# Mutations at a minibinder interface with an antibiotic biosynthesis monooxygenase

Target, an antibiotic biosynthesis monooxygenase from unclassified Thalassotalea (possibly one domain): MTITRVNHLKAADGKQQQMFNFLTELKNYIANSPGCVECQLLRNQDNDCAFVVIELWQDVESHRASLANFPQEDMQAAMSLFGEPPSGAYYQTID

Starting binder, 92 residues: DDDDDDDDDEEEVKKRKKELLKQIRIALGFANYLRHELKLPPSANPKKIKKLQSKLAEKARQLIELIYELKEADDDDLDEVEKKLEDFLKKR

Structure prediction before any mutation:
């Protein structure tokens, strides 16, 4: 009954280490959020500015609550690290 | 000749405007991404969501205004636009 969220994030050139640090903190925040079942942070092997976060949630509402609860000052500071706006979508497992 | 130097300066201004516009558009896209993702039906915390939506809408308005300023900027104005963007990104 779970839902998967897949997020794509790309660091600005020269910001890949700062993005890595931010996403590591974000992963810990997500993993400890109510309704999060699993959170995996991936780095593109051929482009160290490109990241994917794969999140397994009990429901869509839990994911959206985690986004709404994320500290606004940390979100604002993160904007400067991005080389493009983030994107993402919800996926259902197909068996 | 002065015209040769003007060509180099004009190219530098175009490059600087392109970079500033890119940064402003990324910040605007980020704000609009959050506005889209936070569109929830009335549920667990509607007052907090409404407050966040208001803040994100104001941030988007500021970035759109900065785009208009950049479009009309000359060489002397680019430092001011860059300072406004830096101040926007540092606000807590």
């Amino acid at each position: 009954m779970t839902i998967t969220r897949v997020n794509h994030l790309k660091a600005a050139d020269g910001k890949q280490q700062q993005m890595f640090n931010f996403l590591t903190e974000l992963k810990n925040y997500i993993a400890n959020s109510p309704g999060c079942v699993e959170c995996q942070l991936l780095r593109n092997q051929d482009n160290d500015c490109a990241f994917v976060v794969i999140e397994l949630w009990q429901d869509v509402e839990s994911h959206r609550a985690s986004l709404a609860n994320f500290p606004q000052e940390d979100m604002q500071a993160a904007m400067s690290l991005f080389g493009e706006p983030p994107s993402g979508a919800y996926y259902q497992t197909i068996d | 000749d002065d015209d040769d130097d003007d060509d180099d300066d004009e190219e530098e201004v175009k490059k600087r405007k392109k970079e500033l516009l890119k940064q402003i558009r990324i910040a605007l896209g980020f704000a609009n991404y959050l506005r889209h993702e936070l569109k929830l039906p009335p549920s667990a915390n509607p007052k907090k969501i409404k407050k966040l939506q208001s803040k994100l809408a104001e941030k988007a308005r500021q970035l759109i205004e900065l785009i208009y300023e950049l479009k009309e900027a000359d060489d002397d104005d680019l430092d001011e636009v860059e300072k406004k963007l830096e101040d926007f990104l540092k606000k807590r």

The site covers a largely helical stretch of the target from His63 to Ser80, the loop from Phe82 to Pro86, and strand residues including Arg5. The binder meets it with three helices and a loop following helix 1. All structures and binding outcomes here come from computed predictions, not measurements. Each variant is built on and compared with the baseline, the best design up to that point.

## Helices 1 and 2 and the connecting loop

The first variant changes isoleucine 49 to glycine and lysine 55 to glutamate in helix 2, where the original residues graze target Ala68 and Gln72, respectively. Against the baseline, predicted binding is equivalent. Gly49 makes no lasting contact, Glu55 hydrogen-bonds to target Gln72, and binder Ser43 loses its hydrogen bond to target Glu61. These changes may be minor or may cancel, and neither mutation is kept.

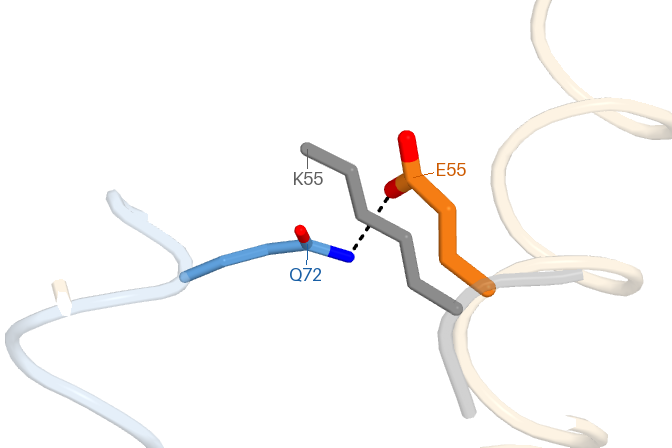
Lysine 55 to glutamate near target Gln72, with the old side chain gray, the new one orange and target residues blue. Dashes in these pictures mark polar contacts in a single prediction; some don't hold up in repeat predictions, and the text doesn't count them.

Glutamate 37 to tyrosine is paired with phenylalanine 88 to valine. Glu37 forms a salt bridge with target Arg5 and rests against Leu67, while the Phe88 backbone hydrogen-bonds to target Gln76. With both mutations introduced, predicted binding is greatly weakened. No reliable complex emerges. Removing the charge that pairs with Arg5 is a plausible cause, although Val88 may contribute.

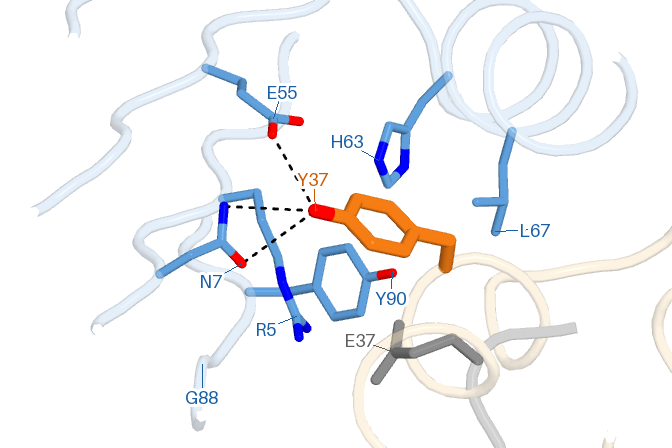
Glutamate 37 to tyrosine, with target Arg5, His63 and Leu67.

Next come isoleucine 26 to lysine and arginine 92 to asparagine. Ile26 lies against target Phe82, Gly83 and Glu84, and Arg92 brushes target Glu73. The pair amounts to a predicted downgrade. Lys26 hydrogen-bonds to the target backbone at Met79 and Phe82, Asn92 grazes target Gln76, and binder Lys59 and Phe88 lose their hydrogen bonds to Gln76. Polar contacts at position 26 may be a poor substitute for hydrophobic packing, though that mutation is not isolated.

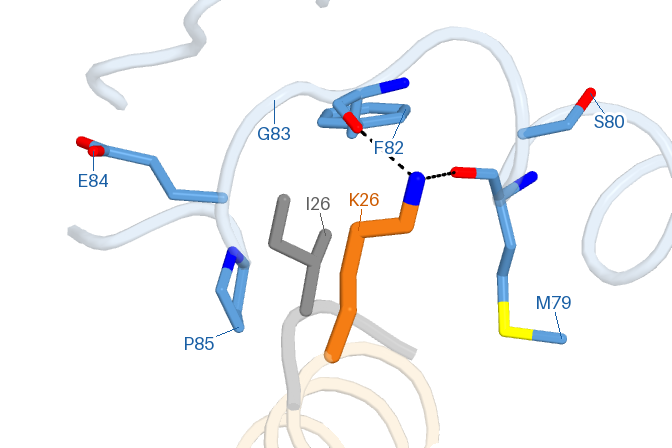
Isoleucine 26 to lysine, with target Met79, Phe82, Gly83 and Glu84.

Glutamate 37 to aspartate shortens the partner of target Arg5 and Leu67 while preserving its charge. Computed scoring places it below the baseline. Asp37 keeps both contacts, but its neighbors shift: binder Tyr33 moves its hydrogen bond from target Arg5 to Asn7, and binder Leu34 and Leu38 lose target Leu67 and Ala68, respectively. The shorter acid probably reaches Arg5 at some cost to the surrounding fit.

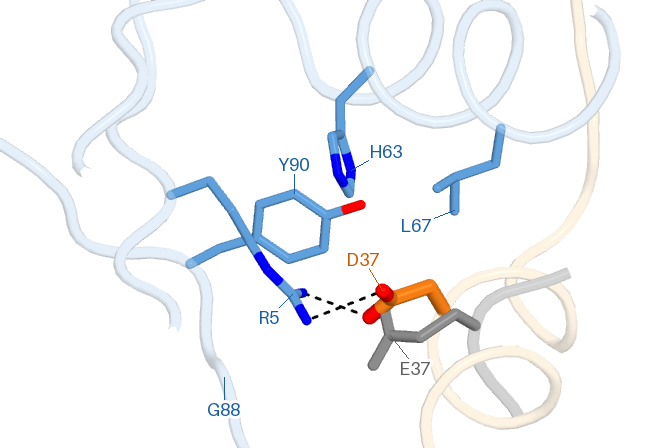
Glutamate 37 to aspartate, with target Arg5, His63 and Leu67.

Leucine 38 to arginine alters a loop residue that sits on target Leu67 and Ala68. This variant is expected to bind far worse. The prediction yields no dependable placement of the binder, suggesting that a long, charged side chain does not suit this nonpolar patch.

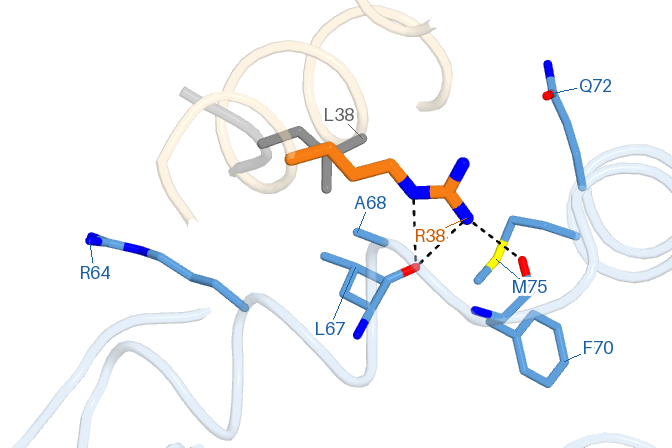
Leucine 38 to arginine, with target Arg64, Leu67 and Ala68.

Tyrosine 68 to alanine removes a helix 2 ring that has no consistent contact with the target. Relative to the baseline, modelled binding is about the same. The alanine also stays clear of the target, which probably explains the tolerance, although binder Ser43 again loses its hydrogen bond. Tyr68 is retained.

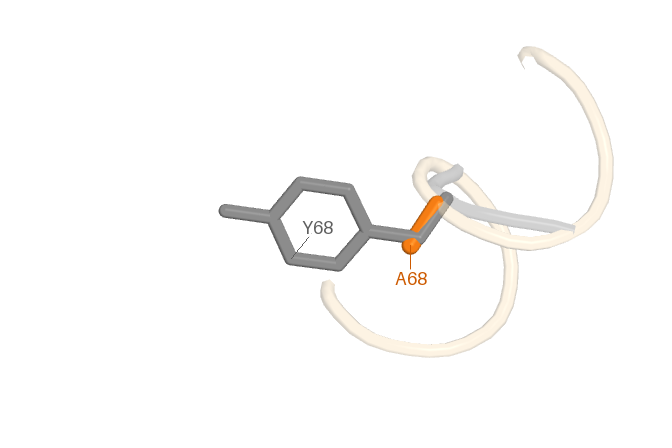
Tyrosine 68 to alanine, with no target residue near enough to be drawn.

Glycine 29 to tryptophan accompanies lysine 48 to threonine. Gly29 just reaches target Pro85, and Lys48 hydrogen-bonds to target Asn69. When both are introduced, predicted binding is severely weakened. No trustworthy complex remains to inspect. A large indole may not fit where glycine approaches the target loop, but the Thr48 contribution cannot be separated.

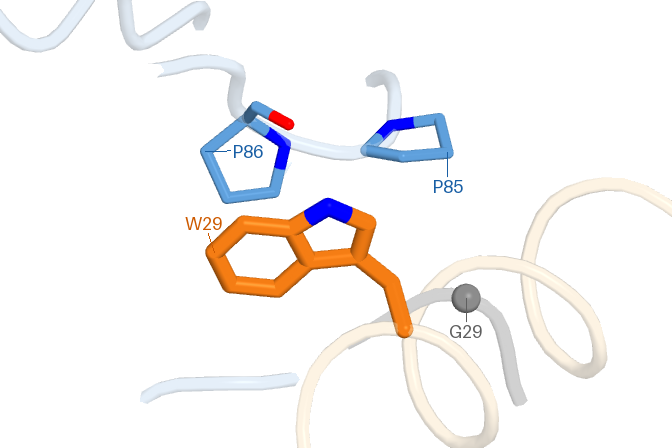
Glycine 29 to tryptophan, with target Pro85 and Pro86.

Alanine 44 to glutamine is combined with leucine 52 to lysine. Ala44 grazes target Glu61, while Leu52 contacts target Ala68 and Gln72. Together they count as a downgrade in predicted binding. Gln44 has no persistent partner. Lys52 keeps Ala68 and hydrogen-bonds to the target backbone at Ala68 and Phe70, but loses Gln72. Confining a charge at the interface may cost more than these bonds return.

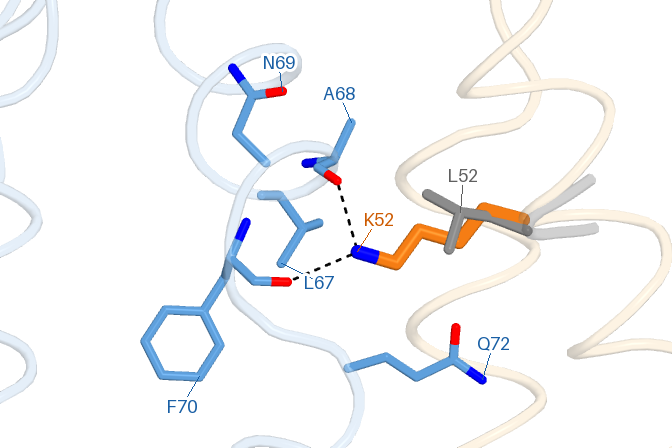
Leucine 52 to lysine, with target Ala68, Phe70 and Gln72.

## Helix 3 and the surface around target Met79

Leucine 89 to tyrosine changes a helix 3 residue in loose contact with target Gln76, Ala77, Met79 and Ser80. The prediction ranks it above the baseline. Tyr89 settles against Met79 and Ser80, and neighboring binder Phe88 gains contact with Met79. The broad ring probably covers surface that leucine only skims. This variant becomes the baseline.

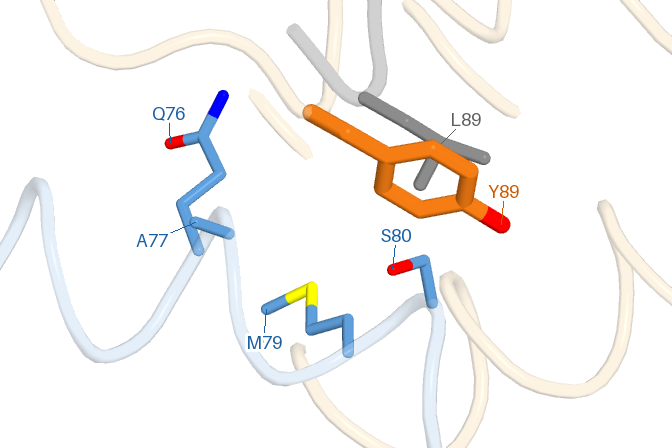
Leucine 89 to tyrosine, with target Gln76, Ala77, Met79 and Ser80.

Leucine 38 to phenylalanine is tested with tyrosine 89 to leucine, altering the contacts with target Leu67 and Ala68 and with target Met79 and Ser80. The variant is predicted to bind much worse. Phe38 keeps both partners, whereas Leu89 holds only Met79 and binder Phe88 loses Met79. Undoing the tyrosine likely explains part of the decline, and extra bulk at position 38 may add to it.

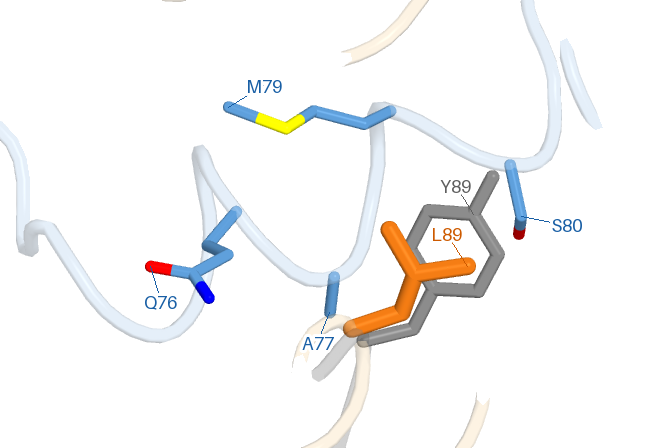
Tyrosine 89 to leucine, with target Gln76, Met79 and Ser80.

Tyrosine 89 to threonine puts a small polar residue in place of the ring on target Met79 and Ser80. Compared with the baseline, computed binding is far weaker. Thr89 reaches only Ser80, and binder Phe88 no longer lies against target Gln76 or Met79. A hydroxyl alone appears insufficient, with the ring supporting its neighbor's packing as well as its own.

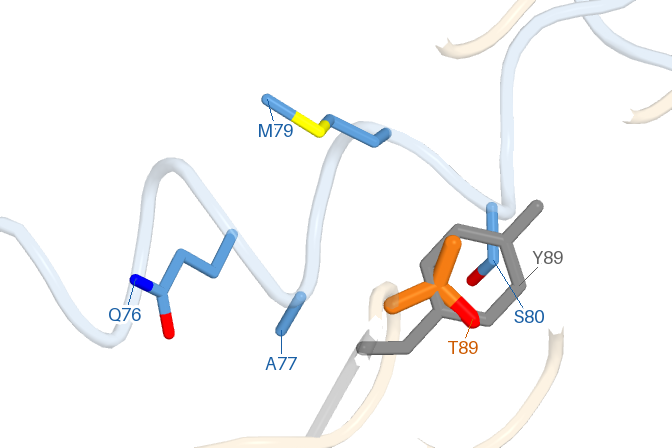
Tyrosine 89 to threonine, with target Gln76, Met79 and Ser80.

Isoleucine 26 to valine comes with lysine 91 to glutamate. Ile26 covers target Phe82, Gly83 and Glu84, and Lys91 brushes target Glu73. With the pair in place, predicted binding is improved. Val26 preserves all its contacts, Glu91 hydrogen-bonds to target Gln76, and binder Arg92 gains a salt bridge with Glu73. The new polar contacts offer a likely explanation, though neither mutation is tested alone. Both are carried forward.

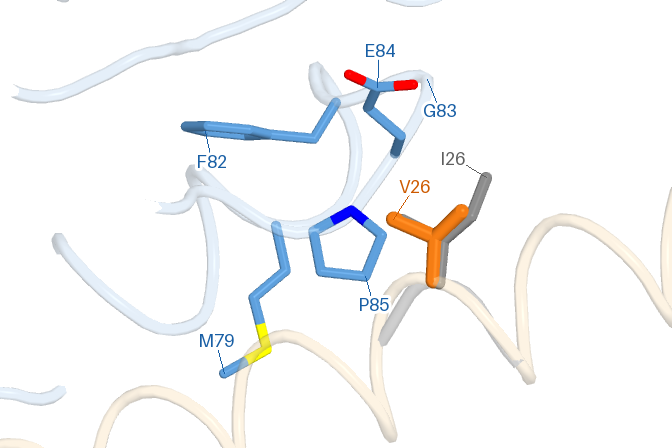
Isoleucine 26 to valine, with target Phe82, Gly83 and Glu84.

## Contacts along the target from Glu61 to Ser80

Lysine 59 to tyrosine replaces a helix 2 residue that both touches and hydrogen-bonds to target Gln76. The mutation is a predicted downgrade. Tyr59 reproduces both interactions, so local contacts do not explain the result. The salt bridge between binder Arg92 and target Glu73 disappears, which may contribute.

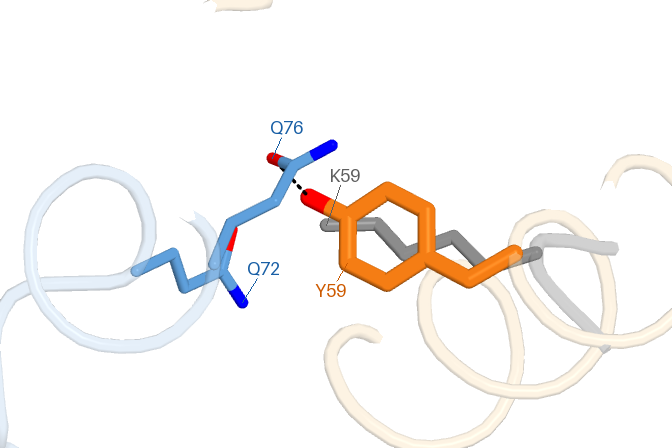
Lysine 59 to tyrosine, with target Gln72 and Gln76.

Proline 41 to lysine affects a loop residue resting on target Glu61 and Arg64. Computed scoring puts it level with the baseline. Lys41 only skims Arg64, binder Glu37 gains a backbone hydrogen bond to that residue, and binder Leu34 loses target Leu67. The proline's packing appears dispensable, but the baseline stands.

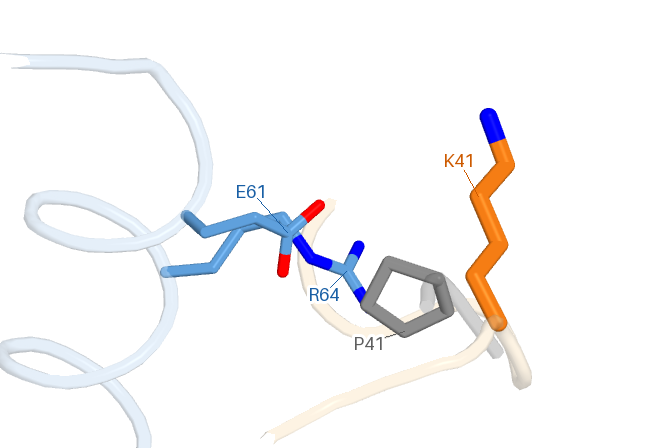
Proline 41 to lysine, with target Glu61 and Arg64.

Alanine 27 to methionine is paired with leucine 52 to methionine. Ala27 lightly touches target Met79, and Leu52 contacts target Ala68 and Gln72. The variant is expected to bind much worse. Binder Met27 engages Met79 while binder Phe88 and Tyr89 both lose it, and Met52 keeps only Ala68. The longer residue at position 27 may displace helix 3, although Met52 could share responsibility.

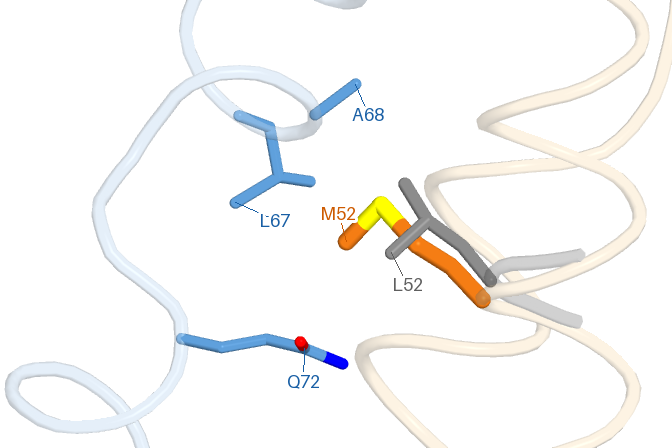
Leucine 52 to methionine, with target Leu67, Ala68 and Gln72.

Serine 43 to alanine joins tyrosine 89 to valine. Ser43 now only grazes target Glu61, while Tyr89 covers target Met79 and Ser80. Against the baseline, predicted binding is far weaker. Ala43 has no stable contact, Val89 reaches only Ser80, binder Phe88 loses Met79, and binder Arg92 loses its salt bridge. The resemblance to the threonine variant points to the missing ring.

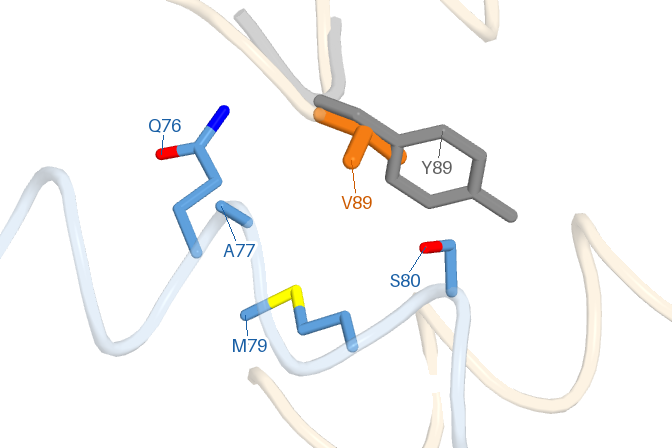
Tyrosine 89 to valine, with target Gln76, Met79 and Ser80.

Phenylalanine 88 to serine is combined with glutamate 91 to tyrosine. Phe88 lies against target Gln76 and Met79, and both original residues hydrogen-bond to Gln76, Phe88 through its backbone. When the pair is introduced, modelled binding is essentially unchanged. Ser88 retains little contact and binder Arg92 loses its salt bridge, but Tyr91 spreads across target Gln72, Glu73 and Gln76, and binder Lys59 reaches Met79. One ring may compensate for the other. Neither mutation is kept.

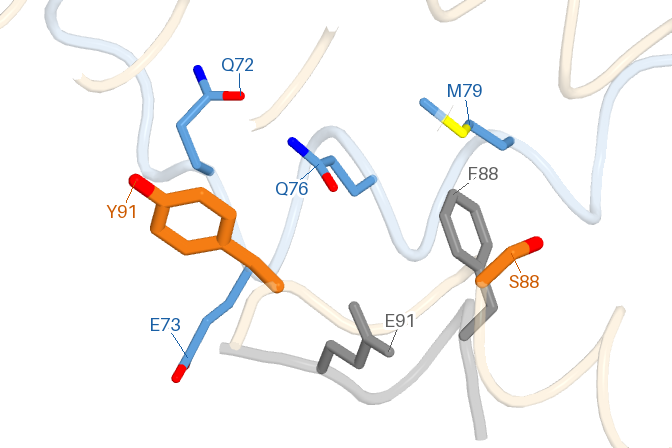
Glutamate 91 to tyrosine and phenylalanine 88 to serine, with target Gln72, Glu73, Gln76 and Met79.

## Helix 1 and the loop beside target Leu67

Phenylalanine 30 to glutamate accompanies leucine 38 to glutamate. Phe30 sits among target Met75, Met79, Phe82 and Pro86, and Leu38 rests on target Leu67 and Ala68. The pair is a major downgrade in predicted binding. The binder finds no credible position on the target. Each mutation puts a carboxylate against a hydrophobic surface, so either could be responsible.

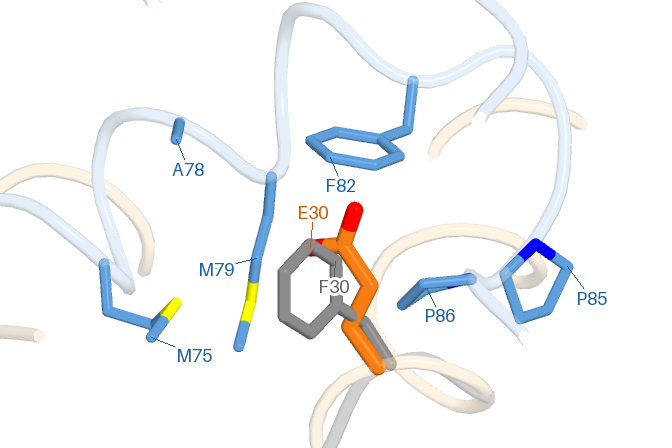
Phenylalanine 30 to glutamate, laid onto the earlier design's pose, with target Met75, Met79, Phe82 and Pro86.

Alanine 27 to serine is tested with leucine 38 to alanine. Ala27 grazes target Met79, and Leu38 contacts target Leu67 and Ala68. The prediction places this variant above the baseline. Ser27 sits against Met79, Ala38 keeps both partners, and binder Lys39 forms backbone-to-backbone hydrogen bonds with target Arg64 and Ala65. Binder Leu34 and Glu37 lose Leu67, and binder Lys48 loses its bond to target Asn69. A smaller residue at position 38 may let the loop approach more closely, though Ser27 may also help. Both mutations are retained.

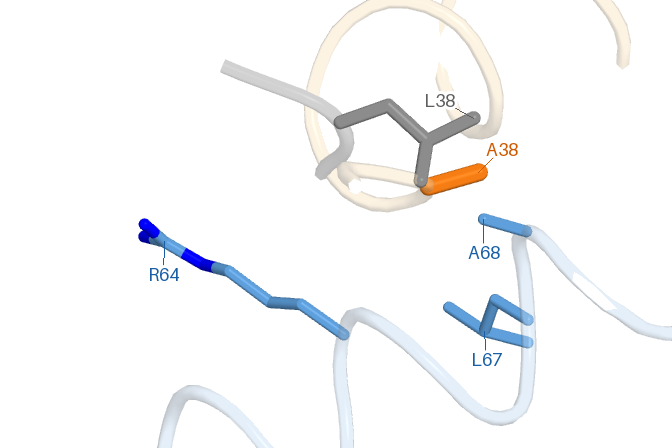
Leucine 38 to alanine, with target Arg64, Leu67 and Ala68.

## The final interface

The best design overall carries Val26, Ser27, Ala38, Tyr89 and Glu91. It is predicted to bind far better than the starting design, with a confidently modelled interface.

Final binder: DDDDDDDDDEEEVKKRKKELLKQIRVSLGFANYLRHEAKLPPSANPKKIKKLQSKLAEKARQLIELIYELKEADDDDLDEVEKKLEDFYKER

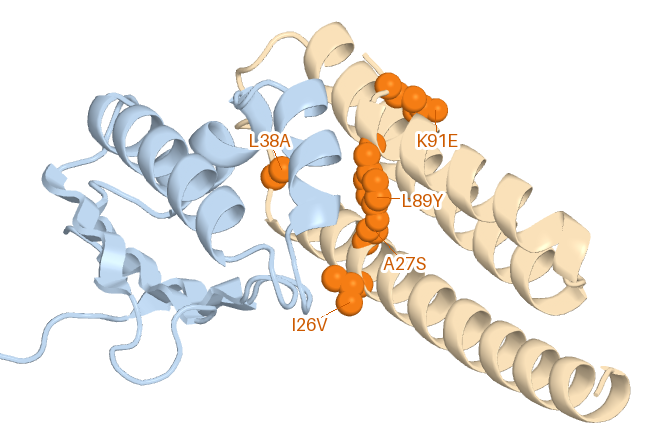
The final complex, with the target pale blue, the binder pale orange and side chains that differ from the start as orange spheres.

The predictions favor hydrophobic coverage of the target around Met79. Binder Phe30 occupies the patch formed by target Met75, Met79, Phe82 and Pro86, with a branched nonpolar residue at position 26 and a small one at 27 alongside. The clearest preference is for tyrosine at binder position 89, over target Met79 and Ser80, where leucine, threonine and valine variants all rank lower. Binder Phe88 adds packing but appears replaceable when position 91 supplies a ring.

Near target Arg5, the predictions favor glutamate at binder position 37, with the reach that aspartate lacks, beside hydrogen-bonding Tyr33. Over target Leu67 and Ala68 they favor a small, uncharged residue at position 38, with the adjacent binder backbone bonding to target Arg64 and Ala65. Binder Leu52 covers target Ala68, and binder Lys59 and Glu91 provide polar partners for target Gln76.

The changes to avoid are a long charged residue at binder position 38, a small residue at 89 and tyrosine at 59. Evidence from paired mutations also argues, less firmly, against charge at 26, 30 or 52 and against added bulk at 27, 29 or 38.